The site on this bacterial YCII-related domain-containing protein posed a mixed chemical problem: a binder had to cover exposed isoleucines and prolines while accommodating the acidic and basic side chains beside them.

Target: MSTIYVVVLTYIKPLEEVDRAIPAHIEWLKKGYADGLFLASGRRIPRTGGVILAKCDSRETLQARLSQDPFQQLGLARTEIIPFEASMASPALQSLL

Starting nanobody: EVQLVESGGGLVQPGGSLTLSCAASGFTFIRYDMAWYRQAPGKKRELVAGITRNGLLEYMDSVKGRFTISRDNAKNSVYLQMNSLRAEDTAVYYCAAELPPGSEDWEYYKYWGQGTLVTVSS

Co-folded model of the target and the binder:
């Protein structure tokens, strides 16, 4: 059973700078989904950052992946990682258990 | 060709009201998140109000309760009703449309209108 991680990104630069890096960030996300690490992601409301839901065998593996995010490399966002183990899920999300 | 055309700006006294409109064309409107931004002289452009494609709303704190964003998907239009206007609301207001990436196509676009000036003066 792999640990689930809630990755919370918070922008630390003006949205104009963040917006310019969005295409590169999306290409990075694409790789994370293709590799099976990312389960869902989206923009926070209000627009203060984003959230990525990840499933990974270790925090170190996830941290290494997150370090390659253009938002991290350009200093545009800070990241918080919140691990949890799912004990309950809706029918659509039973595979998380 | 993508176009976002703002209208409805003008000069208004403090406490007055204005309605801004943005007519959109050249893209599938219902797939886009829509927003109003503003830029006062000497300041950075800031998000004023947003309405996602699914109808979720956001407002900057200083306009909450005074401004209302809405969209009409049949007319490909987004509106900003501005009430109880204040001098600090003076700015050029911009309509923006943003396509968030989907799981099937990964495309991302963001478009801007040319802006409409709102002046609030006593």
């Amino acid at each position: 059973m792999s640990t689930i991680y809630v990755v919370v990104l918070t922008y630390i630069k003006p949205l104009e700078e963040v917006d310019r890096a969005i295409p590169a960030h999306i290409e990075w996300l694409k790789k994370g989904y293709a590799d099976g690490l990312f389960l869902a992601s989206g923009r926070r409301i209000p627009r203060t950052g984003g959230v990525i839901l990840a499933k990974c065998d270790s925090r170190e593996t996830l941290q290494a992946r997150l370090s390659q995010d253009p938002f991290q490399q350009l200093g545009l966002a800070r990241t918080e990682i919140i691990p949890f183990e799912a004990s309950m899920a809706s029918p659509a999300l039973q595979s998380l258990l | 060709e993508v176009q976002l055309v703002e209208s409805g700006g003008g000069l208004v006294q403090p406490g007055g009201s204005l309605t801004l409109s943005c007519a959109a064309s050249g893209f599938t409107f219902i797939r886009y998140d829509m927003a109003w931004y503003r830029q006062a002289p000497g300041k950075k452009r800031e998000l004023v109000a947003g309405i996602t494609r699914n109808g979720l709303l956001e407002y900057m704190d200083s306009v909450k309760g005074r401004f209302t964003i809405s969209r009409d998907n049949a007319k490909n239009s987004v509106y900003l009703q501005m009430n109880s206007l204040r001098a600090e609301d003076t700015a050029v207001y911009y309509c923006a449309a943003e396509l968030p990436p989907g799981s099937e196509d990964w495309e991302y676009y963001k478009y801007w209108g040319q802006g409409t000036l709102v002046t609030v003066s006593s």

The target offered I22, P23 and I26 on a helical surface and I45 and P46 in a loop, with charges at D19, R43 and R47. Numbering runs sequentially along each chain, not by an antibody scheme. All structures and effects came from computation, with outcomes judged by interface scores rather than by experiment. Each mutant was made from the running best, initially the starting nanobody, and its mutations were kept only if it ranked higher.

## Mutant 1

W106L and Y108L replaced two CDR3 aromatics. W106 had rested on target K30 and Y33, and Y108 on target I22 and I26. The mutant ranked far lower and could not be placed reliably. Leucine probably covered too little of the helical surface at one or both positions.

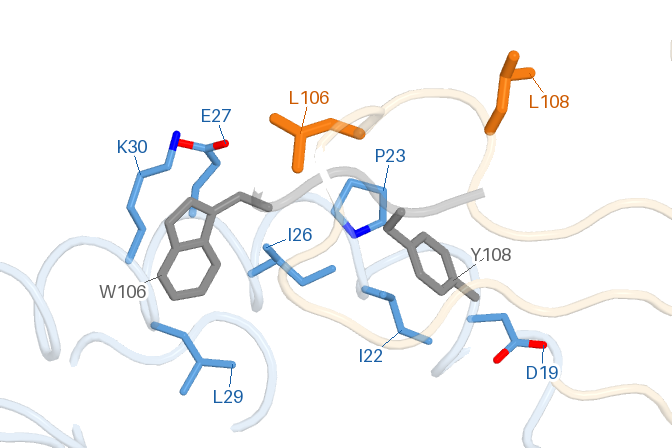
W106L and Y108L laid onto the earlier pose near target I22, I26 and K30, with old side chains gray, new ones orange and target residues blue. These views use one predicted model apiece and draw its polar contacts as dashes; the text follows the consensus of the predictions, so the two can differ.

## Mutant 2

T52I changed a residue that grazed target I45, and Y108W enlarged the ring against target I22 and I26. The rank was essentially unchanged, so neither was kept. I52 still only grazed I45, while W108 gained target D19 and P23 but left I26, perhaps an even trade.

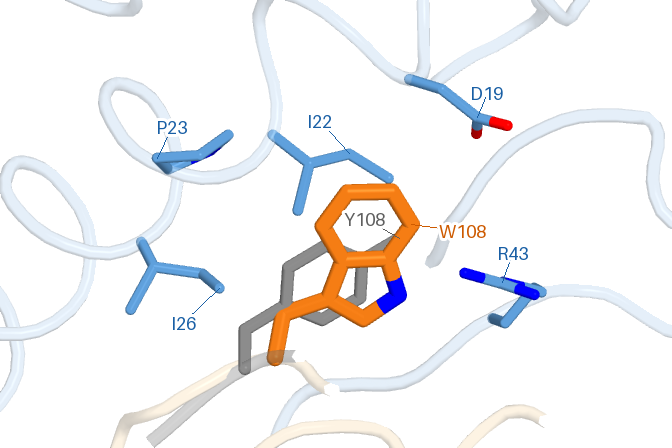
Y108W beside target D19, I22, P23 and I26.

## Mutant 3

E58F replaced a glutamate that lay against target P46 and hydrogen-bonded to the R47 backbone, while Y108Q removed the ring on target I22 and I26. By the score, this pair was far inferior. Its pose was uncertain, plausibly because phenylalanine cannot make that bond and glutamine offers little nonpolar surface.

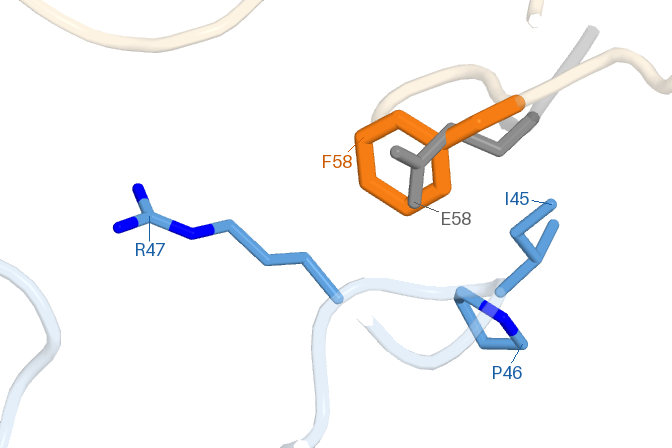
E58F beside target I45, P46 and R47.

## Mutant 4

E98Y removed a carboxylate that paired with target R43 but sat near the like-charged D19. W106E replaced the indole on target K30 and Y33. The design ranked much lower, with no dependable pose. Losing the salt bridge or the aromatic packing may have outweighed any relief of repulsion.

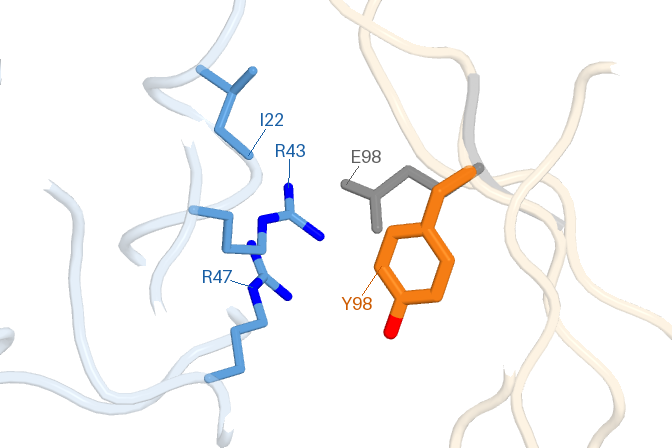
E98Y laid onto the earlier pose near target I22, R43 and R47.

## Mutant 5

P101Y and G102F added rings to CDR3, where the proline had touched target I26 and the glycine had no lasting partner. This mutant ranked lower. Its placement was unresolved, but replacing two residues with unusual backbone preferences may have reshaped the loop.

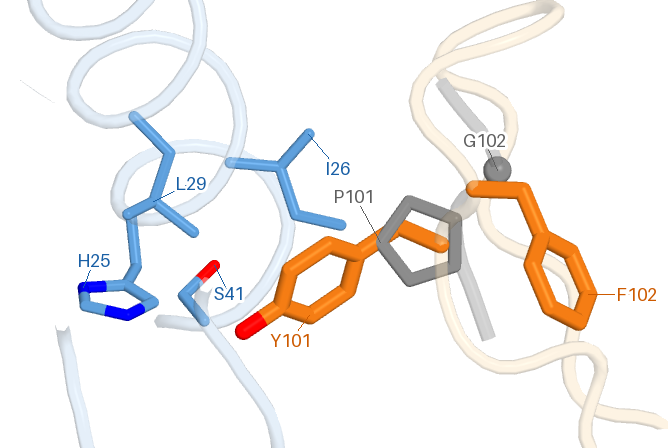
P101Y and G102F near target H25, I26 and L29.

## Mutant 6

E58N, E98A and K110T neutralized the binder's partners for the target R47 backbone, R43 and D19, respectively. The result was greatly inferior by the score. No trustworthy pose emerged, possibly because both salt bridges were removed at once.

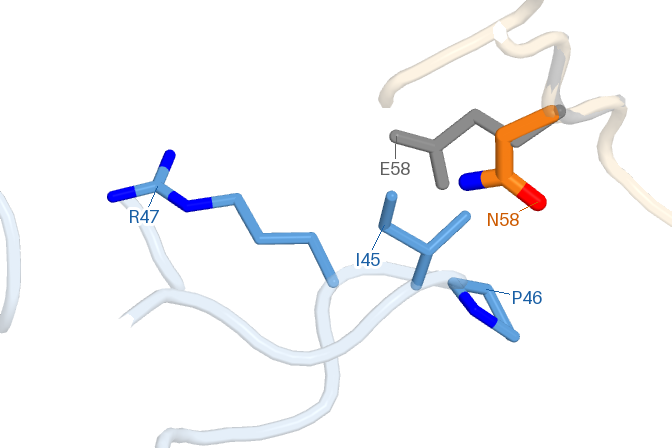
E58N laid onto the earlier pose near target I45, P46 and R47.

## Mutant 7

G102S altered a glycine without stable target contacts, and Y108W replaced the tyrosine on target I22 and I26. The pair ranked higher and became the running best. W108 now spanned target D19, I22, P23 and I26, while S102 found no partner. The broader packing probably helped, although Y108W had brought no gain in mutant 2, so the accompanying mutation seemed to matter.

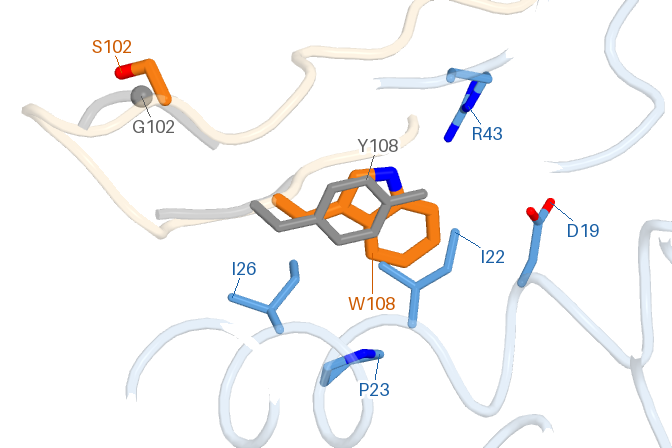
Y108W and G102S with target D19, I22, P23 and I26.

## Mutant 8

I30S changed a CDR1 residue with no regular contact, W108Y shrank the ring on the target helix, and K110R replaced the lysine paired with target D19 near R47. The rank fell far lower. No pose was reliable, though reduced helix coverage or a bulkier cation near target R47 could have contributed.

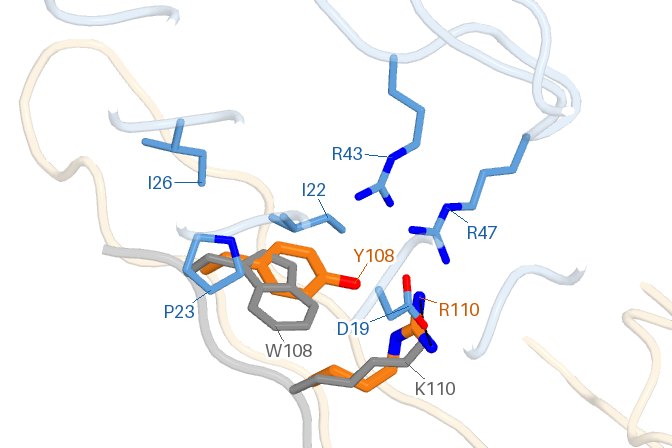
W108Y and K110R near target D19, I22, I26 and R47.

## Mutant 9

L56I and L57P changed leucines that, respectively, pressed on and brushed target I45, while W108Y replaced the indole on the target helix. This combination scored as inferior. I56 held target I45, P57 lost its light contact, and Y108 reached only target I22 and I26. Either the smaller ring or proline's constraint on CDR2 might have been responsible.

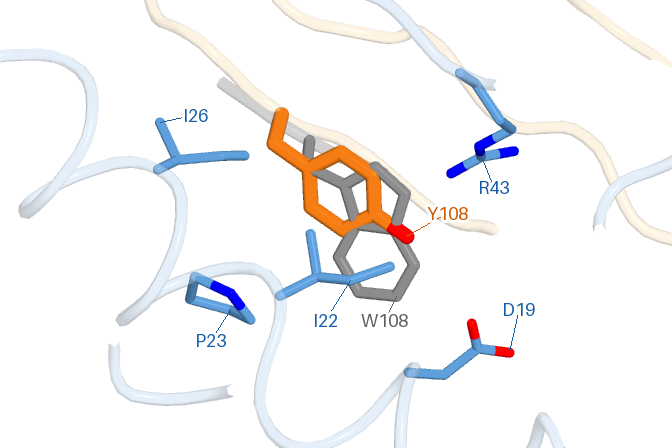
W108Y beside target D19, I22, P23 and I26.

## Mutant 10

L57I altered the leucine brushing target I45, and D105T replaced an aspartate with no consistent partner. Superior by the score, this mutant became the running best. Neither new residue touched the target steadily, so the contacts did not explain the gain.

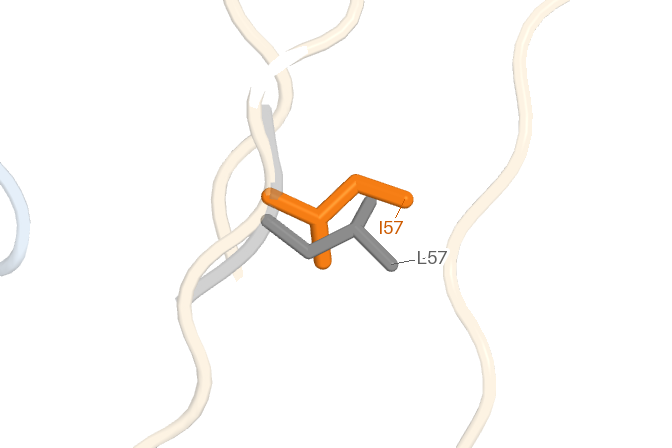
L57I, with no target residue close enough to be drawn.

## Mutant 11

E58I removed the glutamate on target P46 and the R47 backbone, and W106L replaced an indole that by now covered target I26, K30 and Y33. The mutant ranked far lower and lacked a credible pose. Hydrophobicity alone apparently could not replace the hydrogen bond, the broad ring, or both.

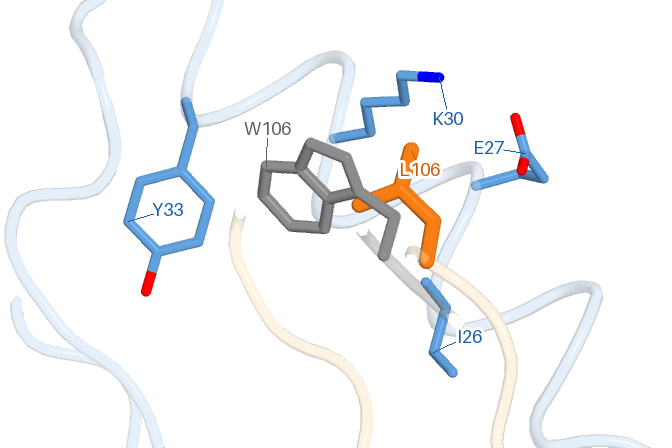
W106L laid onto the earlier pose near target I26, K30 and Y33.

## Mutant 12

T52M lengthened the residue grazing target I45, and W108F reduced the ring spanning target D19, I22, P23 and I26. The score placed it far lower. M52 packed against target I45 while binder L56 lost that contact, and F108 kept only target D19 and I22. These losses seemingly outweighed a new salt bridge from binder R45 to target E16.

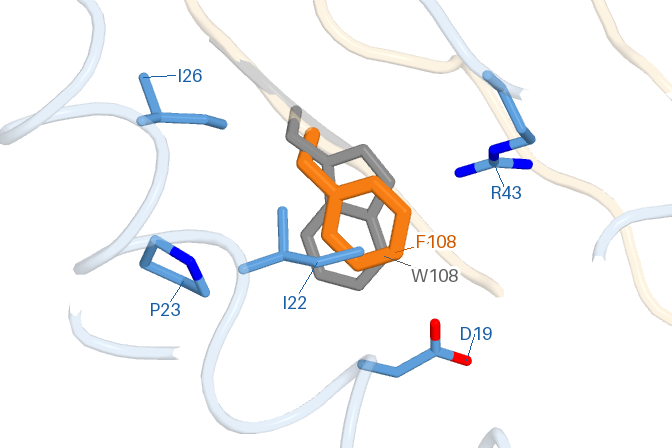
W108F beside target D19, I22, P23 and I26.

## Mutant 13

R31N changed a residue without a stable partner, L56I altered the leucine on target I45, and K110Q neutralized the lysine paired with target D19 near R47. The trio ranked higher and became the running best. N31 stayed unengaged, I56 retained target I45, and Q110 hydrogen-bonded to target D19. In the framework, Y37 gained a hydrogen bond to target R47, and K44 met target P14. Relieving repulsion from R47 while still engaging D19 may have helped, but no mutation was tested alone.

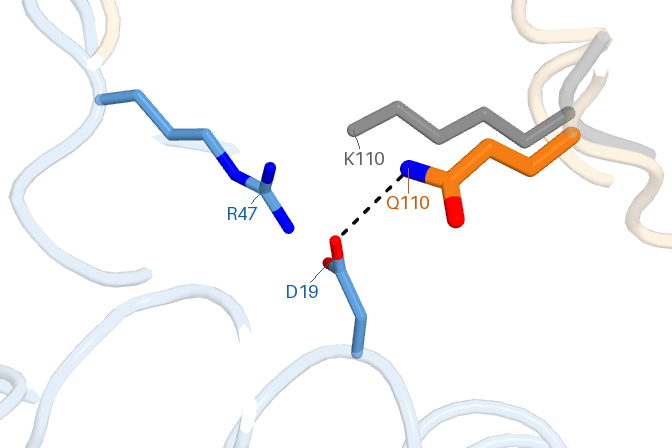
K110Q with target D19 and R47.

## Mutant 14

W106D replaced the indole on target I26, K30 and Y33, and Q110K replaced the amide bonded to target D19. This design was much inferior by the score, and its contacts could not be assigned. Lost aromatic packing, perhaps with renewed repulsion from target R47, was a likely cause.

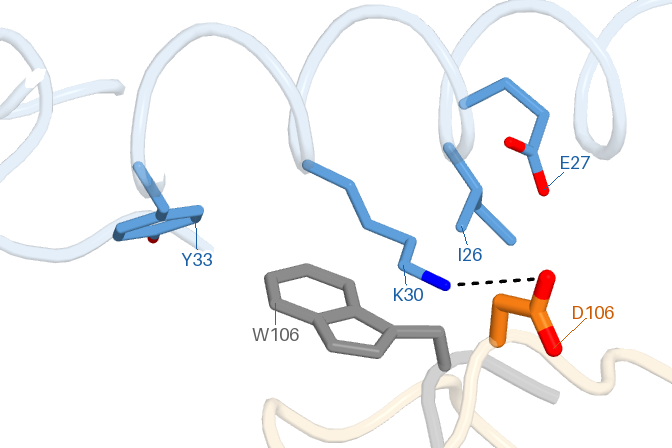
W106D near target I26, E27, K30 and Y33.

## Mutant 15

D33E lengthened an aspartate lacking regular contacts, and E58D shortened the glutamate on target P46 and the R47 backbone. The pair ranked lower. E33 just reached target R43, while D58 kept target P46 but lost the hydrogen bond, suggesting that reach mattered even with charge preserved.

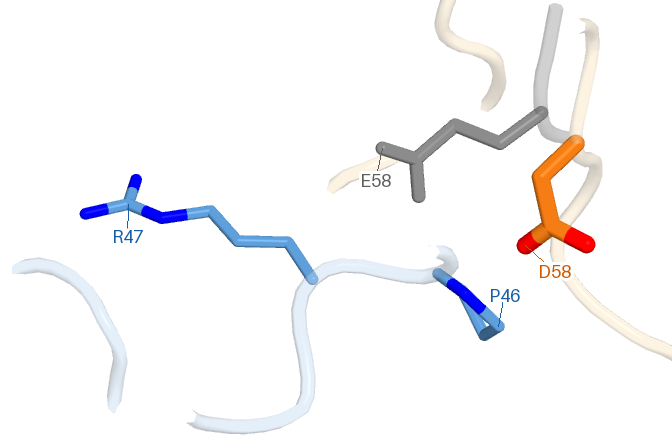
E58D beside target P46 and R47.

## Mutant 16

I56V, W108G and Q110A trimmed the side chains meeting target I45, the helix around I22, and D19, respectively. The mutant ranked far lower. It had no convincing pose, probably because the indole's packing and the amide's hydrogen bond disappeared together.

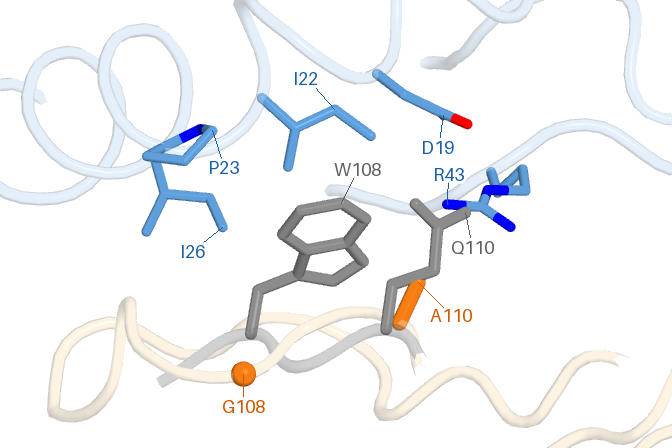
W108G and Q110A laid onto the earlier pose near target D19, I22, P23 and I26.

## Final design

Mutant 13 was the overall best, carrying R31N, L56I, L57I, G102S, D105T, Y108W and K110Q. It ranked far higher than the start, and its interface was predicted with moderate confidence.

Final nanobody: EVQLVESGGGLVQPGGSLTLSCAASGFTFINYDMAWYRQAPGKKRELVAGITRNGIIEYMDSVKGRFTISRDNAKNSVYLQMNSLRAEDTAVYYCAAELPPSSETWEWYQYWGQGTLVTVSS

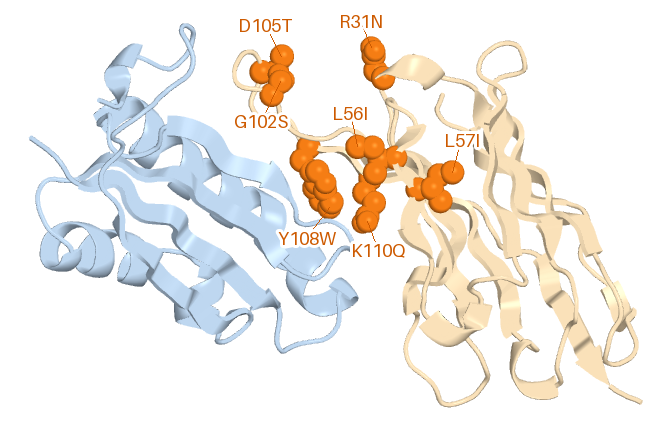
The final complex, with the target pale blue, the binder pale orange and side chains differing from the start as orange spheres.

The predictions favored broad CDR3 aromatics on the target's helical surface: W106 over target I26, K30 and Y33, and W108 over target D19, I22, P23 and I26, with binder P101 also on I26. At the target loop, they favored a branched hydrophobe at binder position 56 against I45, and a glutamate at 58 long enough to reach the R47 backbone. The best design also kept binder E98 paired with target R43, met target D19 with the neutral Q110, and drew on framework Y37 and K44.

Because mutations always came in groups, these preferences remained inferences. The changes to avoid were those found in lower-ranked mutants: smaller side chains at binder 106 or 108, loss of glutamate at 58 or 98, bulky rings at 101 and 102, and probably a positive charge at 110 beside target R47.